# Mutating a minibinder against thioredoxin

The target was thioredoxin from Pseudomonadota.

Target sequence: MSDTTVPRFFEQFPMRRVRETVLDAVLAEPDDGLSILFLWGRDCPNCDIAKGALLLARERFQWSRVRWLHDNVYEDPAMATRFGLHGIPAFFVFCGTRKLGRITSWPSAEAFAQAIEGQLAALAPAQG

Starting minibinder: QEELSLEEFERLFRFFFYKFRQKLRRMRGADDDDIRRDFRRLLREFFYALSRAVSRDDAKDFLEFFAEFIDDERMRRIFLEALRDFLQQ

Folding the sequences together gives this model.
Amino acid sequence: MSDTTVPRFFEQFPMRRVRETVLDAVLAEPDDGLSILFLWGRDCPNCDIAKGALLLARERFQWSRVRWLHDNVYEDPAMATRFGLHGIPAFFVFCGTRKLGRITSWPSAEAFAQAIEGQLAALAPAQG
Amino acid sequence: QEELSLEEFERLFRFFFYKFRQKLRRMRGADDDDIRRDFRRLLREFFYALSRAVSRDDAKDFLEFFAEFIDDERMRRIFLEALRDFLQQ
């Protein structure tokens, strides 16, 4: 049986696919902003709701200091094991290799945006 | 000229997304004409709700974006055909 094709969402909201085996290396790359790891899978209505909200308001969610990463945890169970996932979608926020927090499920587009923007505001000031 | 807030758009999207999924499940095994008819009914509801808040052009754009979340190629084709026919009325 063929692997599940990647949803068209990622053509319009590009994210870097990162499997668990390389996650530490990717997070260790030089980066002065945040990384958000979007964990999803098929047959997940709340994942589809999150994708819809991200597309509808992509101008707000494509922050210049945020690197979007993603992984399909049904095709990479090690990622679900690593983070002790009990459900999807899940979003993990990193500064470098340091995990700042997680957002489980999809609370709302505004609540999600405010949480990330709060973390961005806590980073070192942008160069003037 | 009124704009919906992000929260208002998301609420509409959630409502119609779940309604669409329910209809899709109920239409498993139906032929294309029956599916098209049910999609036209759903589109009428969608468009009516959107037209209370945004322009006709914005409502059209939103409905075209909604097709992006239909992973099944057959269903997406039928949805887009129904949308085109609906907008030509």

Every structure and outcome here was predicted by a model, and no binding was measured.

1. Mutating the binder's Glu64 to Asp and Glu68 to Asp increased predicted affinity greatly, making this variant the running best. Both glutamates, on helix 3, had made little contact. Asp64 formed a salt bridge with target Arg8, despite lying near the like-charged Glu11. Asp68 rested against target Pro7 and Arg8 and hydrogen bonded to the backbone of Arg8 and Phe9. Shorter acids may hold their charge closer to these partners, though the gain belonged to the pair.

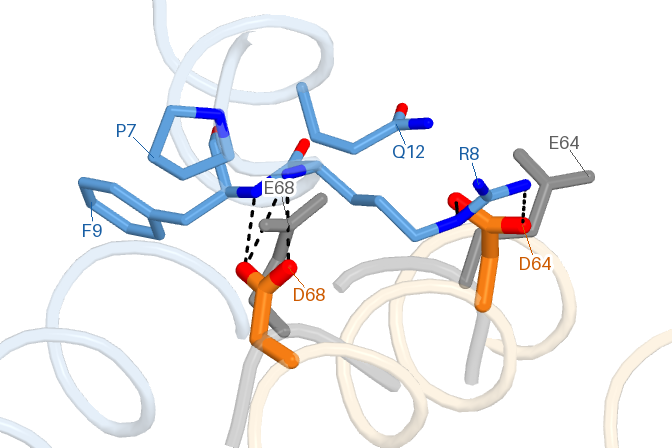
Glu64 to Asp and Glu68 to Asp near target Pro7, Arg8, Phe9 and Gln12, with the old binder laid onto the new pose, old side chains in gray, new ones in orange and target residues in blue. Only one of the repeated predictions is pictured each time, with dashes for its possible hydrogen bonds; a bond that most other predictions lack is treated as absent in the text.

2. With Leu6 to Ala, the modelled interface deteriorated sharply, and the mutation was dropped. From helix 1, leucine had reached target Arg60, Phe61, Ala109 and Glu110, while alanine kept no stable contact. A lone methyl group was probably too short to bridge the gap to this patch.

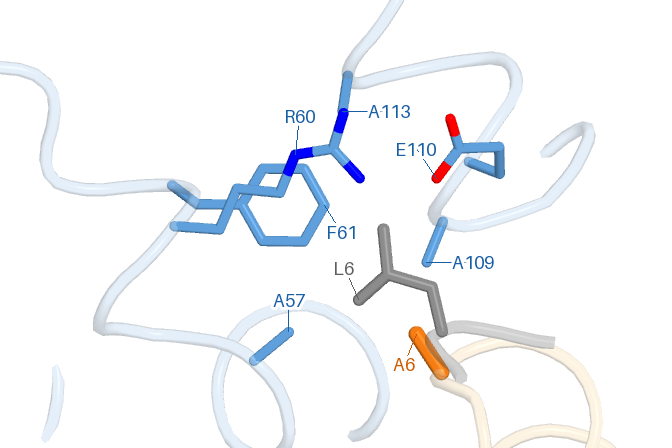
Leu6 to Ala beside target Arg60, Phe61, Ala109 and Glu110.

3. Phe65 to Trp scored far below the running best and was set aside. The helix 3 phenylalanine had nestled among target Phe9, Lys51, Gly52 and Leu55. The model could not place the variant with confidence, so there were no new contacts to read. The larger ring may have been hard to accommodate in this particular binder.

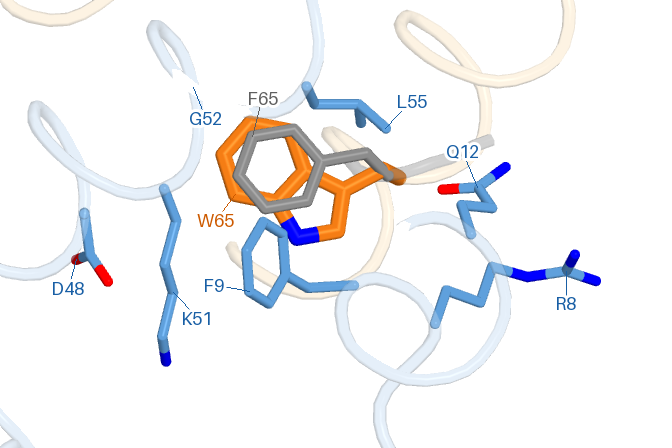
Phe65 to Trp with target Phe9, Lys51, Gly52 and Leu55.

4. Phe17 to Trp together with Leu80 to Pro caused a large decrease in predicted affinity, and neither was kept. Phe17, on helix 1, had covered target Pro45, Asp48 and Ile49, whereas Leu80 only grazed target Arg8. No reliable pose emerged. Tryptophan might have crowded the interface, or proline might have disrupted the binder's helix 4.

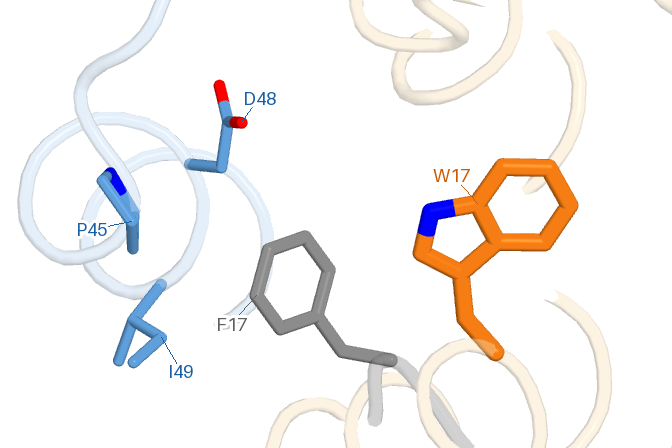
Phe17 to Trp near target Pro45, Asp48 and Ile49, with the variant laid onto the earlier design's pose.

5. Arg14 to Pro made the modelled interface much worse, leaving the running best in place. Proline touched target Ile49 just as arginine had, but the pose shifted and binder Leu6 came away from target Arg60, Phe61 and Glu110. Proline lacks the amide hydrogen needed for helical bonding, so a distortion of helix 1 was a plausible cause.

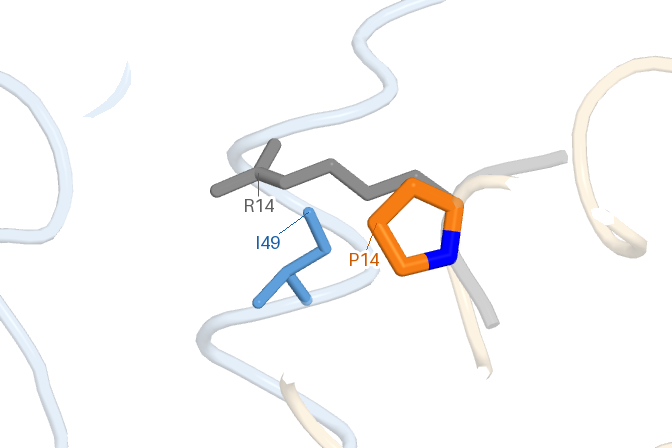
Arg14 to Pro beside target Ile49, with the old binder laid onto the new pose.

6. A variant combining Phe9 to Leu, Leu50 to Val and Phe69 to Glu scored below the running best and was discarded. Binder Leu9 kept target Leu56 but lost Ala57, and Val50, on helix 2, gave up a marginal touch on the same leucine. Phe69 had leaned on target Asp48. Glutamate there gained a salt bridge to target Arg42 but put a negative charge beside Asp48. Either repulsion or thinner packing could have contributed.

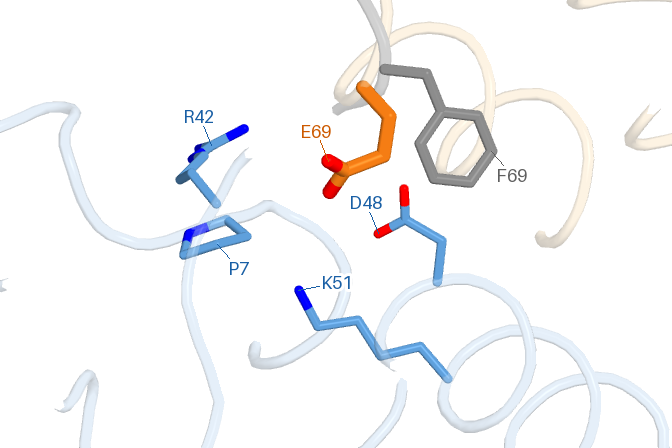
Phe69 to Glu with target Arg42, Asp48 and Lys51.

7. Predicted affinity increased with Phe13 to Asn, which became the running best. The helix 1 ring had lain across target Asp48, Ile49 and Gly52. Asparagine stayed against Gly52 and added a hydrogen bond to the backbone of Ile49, while binder Phe62 also reached Gly52. Glycine leaves the nearby backbone exposed, which may suit a compact polar group better than a bulky ring.

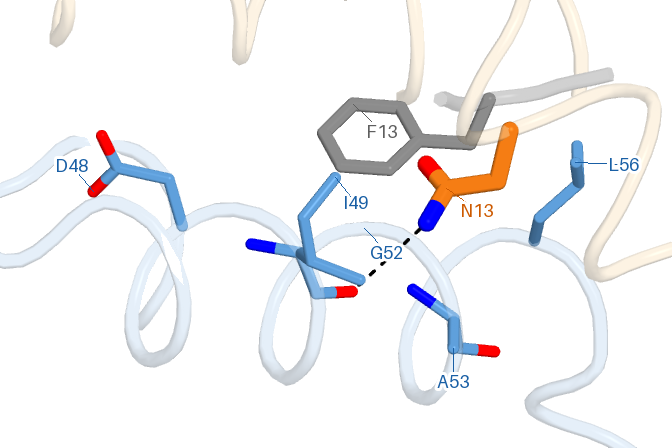
Phe13 to Asn against target Asp48, Ile49 and Gly52.

8. Leu6 to Gln sent predicted affinity steeply down and was not carried forward. Glutamine retained target Glu110 but let go of Arg60, Phe61 and Ala109, and binder Phe9 lost target Ala57. In this variant, the amide apparently surrendered leucine's nonpolar packing without finding a hydrogen bond in return.

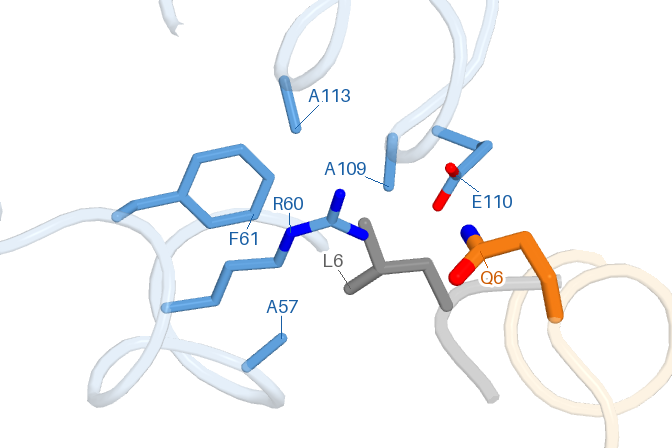
Leu6 to Gln beside target Arg60, Phe61, Ala109 and Glu110.

9. The modelled interface deteriorated with Asp58 to Asn, so the running best stood. On helix 3, aspartate had formed a salt bridge with target Arg58 while sitting near the like-charged Glu59. Asparagine hydrogen bonded to both, and binder Phe62 lost target Leu55. Here, removing the repulsion seemingly did not repay the lost salt bridge and packing.

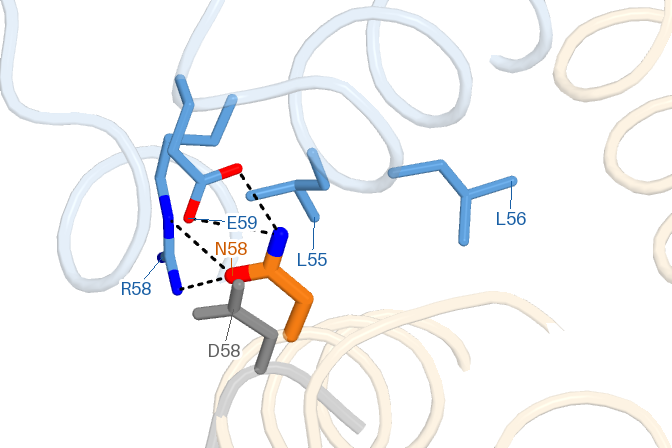
Asp58 to Asn with target Leu55, Arg58 and Glu59.

10. Phe17 to Ile scored above the running best and replaced it. Phenylalanine had touched target Asp48 and Ile49, whereas isoleucine touched only Ile49, and binder Phe62 lost target Leu55. These losses did not explain the gain, although a compact aliphatic side chain may simply sit more comfortably against the target's isoleucine.

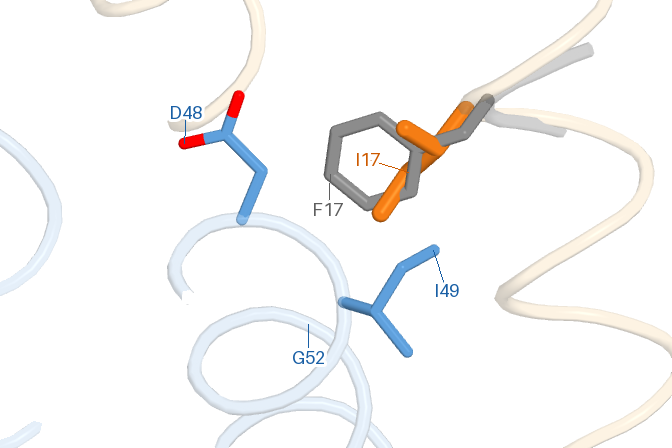
Phe17 to Ile near target Asp48, Ile49 and Gly52.

11. Combining Leu6 to Gln, Asp58 to Asn and Phe65 to Trp improved the modelled interface and gave a new running best. Gln6 traded most of leucine's packing for a hydrogen bond to target Ser108. Asn58 replaced the salt bridge with hydrogen bonds to target Arg58, Glu59 and the backbone of Leu56. Trp65 kept phenylalanine's partners and added target Asp48, while binder Phe9 gained target Ala53 and Ala109. Each mutation had scored lower alone in an earlier binder, so their value probably depended on one another or on the mutations adopted since.

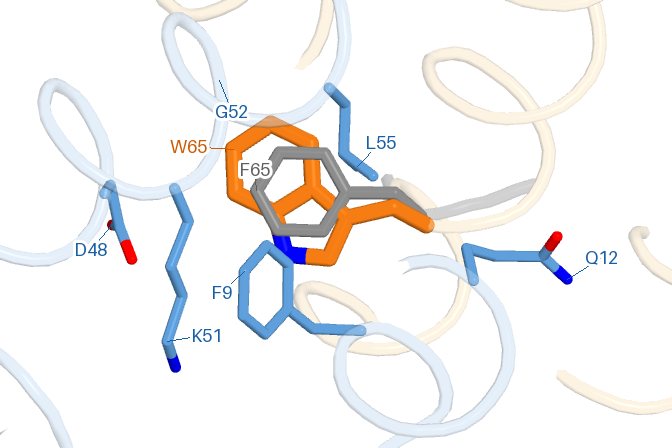
Phe65 to Trp among target Phe9, Asp48, Lys51, Gly52 and Leu55.

12. Asn13 to His with Asn58 to Asp decreased predicted affinity substantially, and both were rejected. Histidine preserved the bond to the backbone of target Ile49 and added a contact with Ala53. Asp58 recovered its salt bridge with target Arg58 but lost Leu56 and Glu59. Binder Phe9 also slipped off target Ala53 and Ala57. The packing along helix 1 may have loosened, though neither mutation could be singled out.

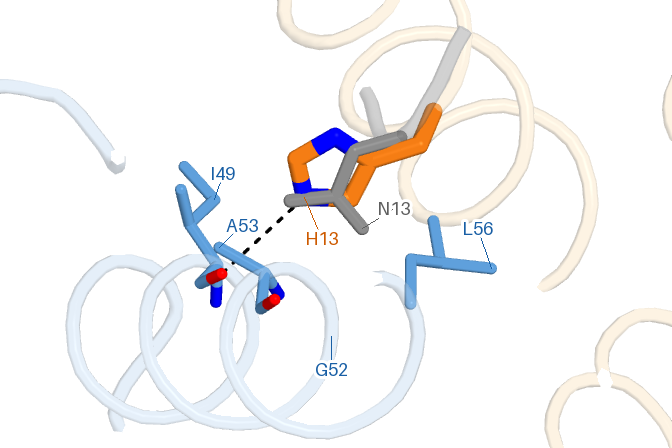
Asn13 to His with target Ile49, Gly52, Ala53 and Leu56.

13. Asp68 to Trp fell far below the running best and went no further. Tryptophan lay against target Thr4, Thr5 and Arg8, but aspartate's hydrogen bonds to the backbone of Arg8 and Phe9 vanished. Binder Tyr18 picked up contacts around target Pro45 while binder Asp61 lost target Arg58. The ring cannot accept backbone hydrogen bonds as a carboxylate does, which probably removed an anchor.

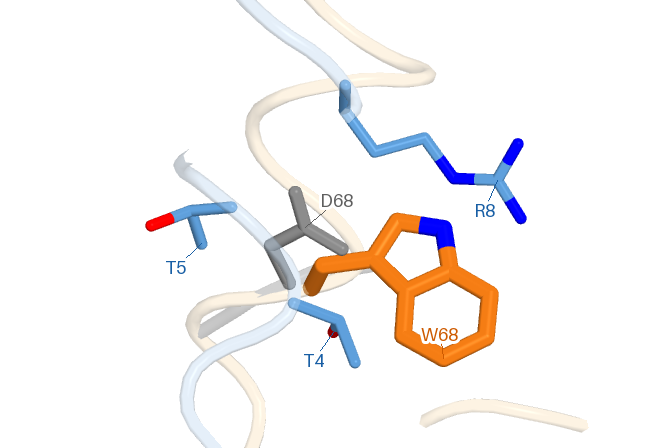
Asp68 to Trp near target Thr4, Thr5 and Arg8, with the old binder laid onto the new pose.

14. Gln6 to Leu plus Asp64 to Gln lowered predicted affinity, and the running best was retained. Leucine regained target Arg60, Phe61 and Ala109 at the cost of the bond to Ser108. Neutral Gln64 still hydrogen bonded to target Gln12 but lost the salt bridge with Arg8, and binder Phe9 shed much of its packing. The missing charge was a reasonable suspect, but it was not tested alone.

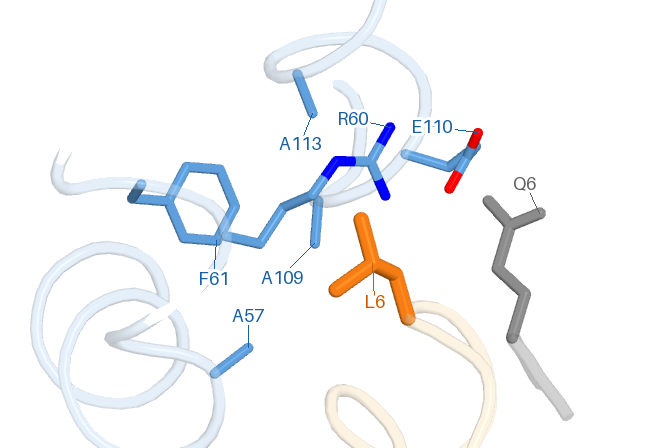
Gln6 to Leu beside target Arg60, Phe61, Ala109 and Glu110, with the old binder laid onto the new pose.

15. Leu80 to Gln left the modelled interface about as good as before and was not adopted. Leucine had rested on target Arg8, which glutamine only brushed. This helix 4 contact therefore seemed to contribute little.

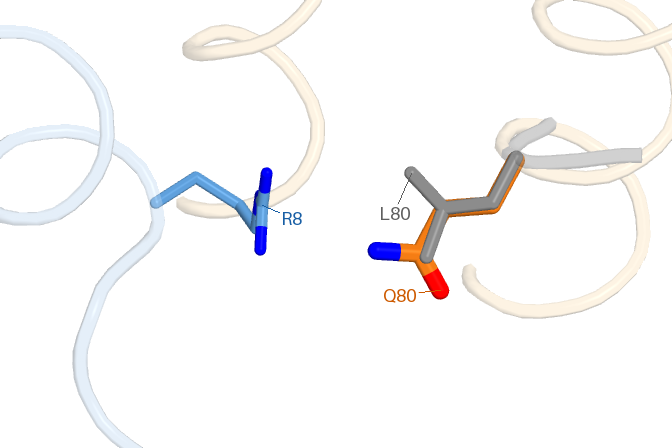
Leu80 to Gln near target Arg8.

16. With Val54 to Phe and Arg76 to Glu, predicted affinity dropped heavily, and the pair was abandoned. Val54, in a binder loop, had contacted target Leu56, while Arg76 on helix 4 had scarcely reached target Thr5 and Arg8. The variant's placement was too uncertain to interpret. Extra bulk in the loop and the charge reversal both remained possible causes.

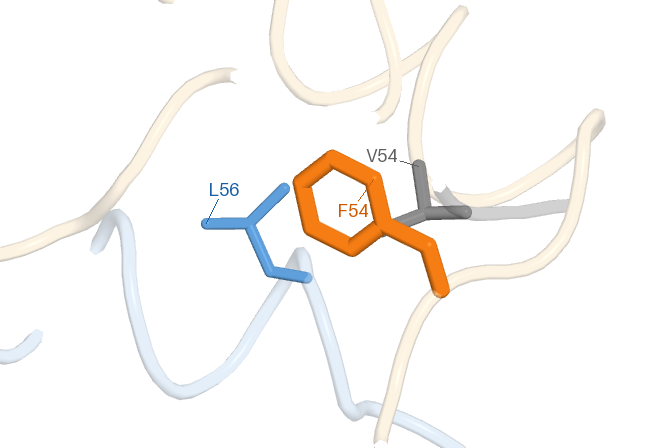
Val54 to Phe beside target Leu56.

17. Phe9 to Ile scored about level with the running best, which stayed. The binder's ring had spanned target Ala53, Leu56, Ala57 and Ala109, but isoleucine held only Leu56. That such a loss cost so little suggested the full reach of the ring was not essential.

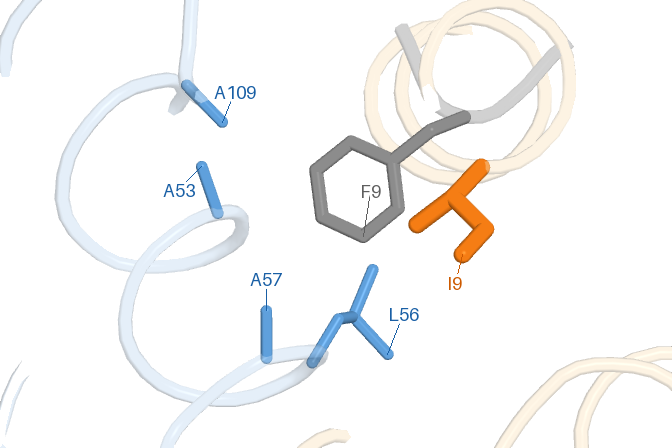
Phe9 to Ile with target Ala53, Leu56, Ala57 and Ala109.

18. The modelled interface deteriorated markedly with Phe9 to Met and Leu80 to Phe, so neither was retained. Methionine kept target Leu56 and Ala57 but lost Ala53 and Ala109, and Phe80 hardly touched target Arg8. Binder Asp64 also lost its bonds to target Arg8 and Gln12. Since both mutated positions had tolerated reduced contact before, this indirect loss may have mattered more.

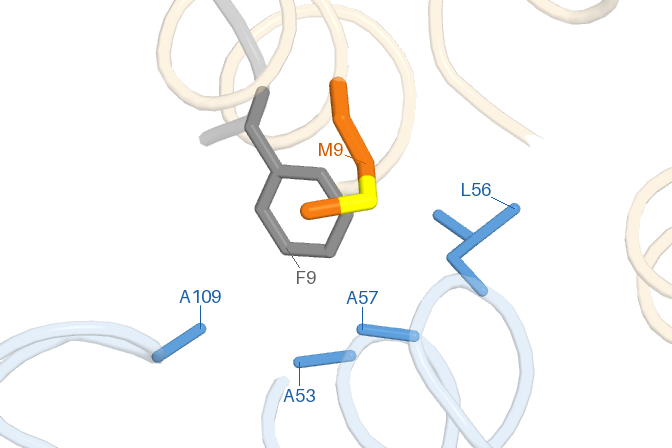
Met replacing binder Phe9 near target Ala53, Leu56, Ala57 and Ala109.

19. Asp68 to Glu decreased predicted affinity, and aspartate was kept. Glutamate still hydrogen bonded to the backbone of target Arg8, but lost the bond to Phe9 and the packing against Pro7 and Arg8. As with tryptophan here, binder Tyr18 gained contacts while binder Asp61 lost target Arg58. The charge was unchanged, so the extra methylene probably spoiled the fit.

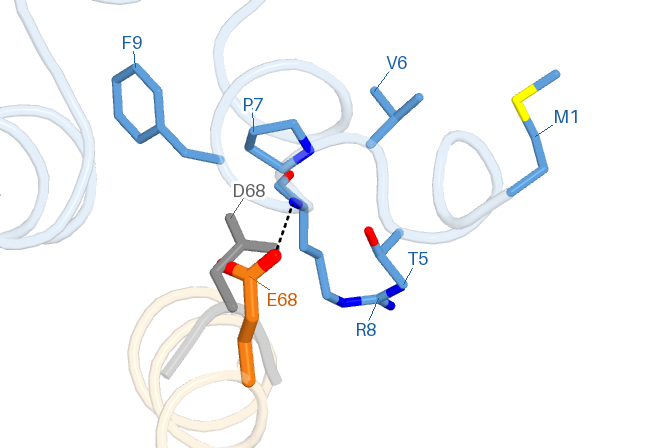
Asp68 to Glu with target Pro7, Arg8 and Phe9.

The best design overall was variant 11, which scored far above the start and had a confidently predicted interface. It carried Leu6 to Gln, Phe13 to Asn, Phe17 to Ile, Asp58 to Asn, Glu64 to Asp, Phe65 to Trp and Glu68 to Asp.

Final sequence: QEELSQEEFERLNRFFIYKFRQKLRRMRGADDDDIRRDFRRLLREFFYALSRAVSRDNAKDFLDWFADFIDDERMRRIFLEALRDFLQQ

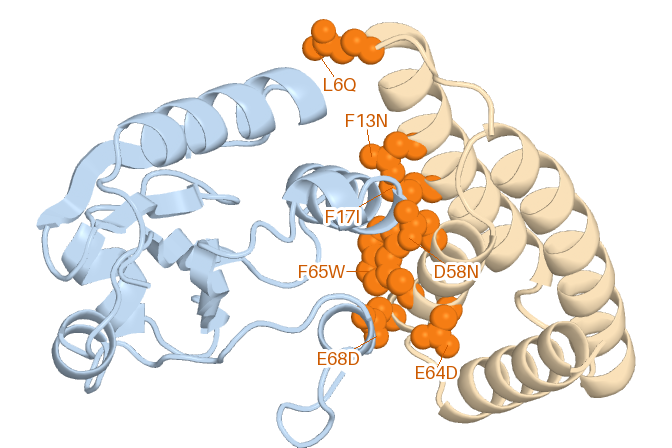
The whole final complex, with the target in pale blue, the binder in pale orange and the side chains that differ from the start as orange spheres.

For this target, the predictions favored an interface carried by binder helices 1 and 3. Near the target's N-terminus, they favored short acids: Asp68 to meet the backbone of target Arg8 and Phe9, and Asp64 to pair with the Arg8 side chain. Along the target helix bearing Ile49, Gly52 and Leu56, they preferred a small polar Asn13 and a compact nonpolar Ile17 to aromatic rings. Binder position 9 did equally well with Phe or Ile against target Leu56, and position 65 suited an aromatic ring between target Phe9 and Leu55.

Gln6, Asn58 and Trp65 were favored only as a set, in a binder that already had Asn13 and Ile17. In the earlier binders, Leu6, Asp58 and Phe65 each scored higher. The predictions argued against proline within the helices, alanine at position 6, and a longer or bulkier side chain at position 68. They also gave reason for caution with an acid next to target Asp48 or with changes that cost Asp64 its salt bridge, although those came only from variants with several mutations.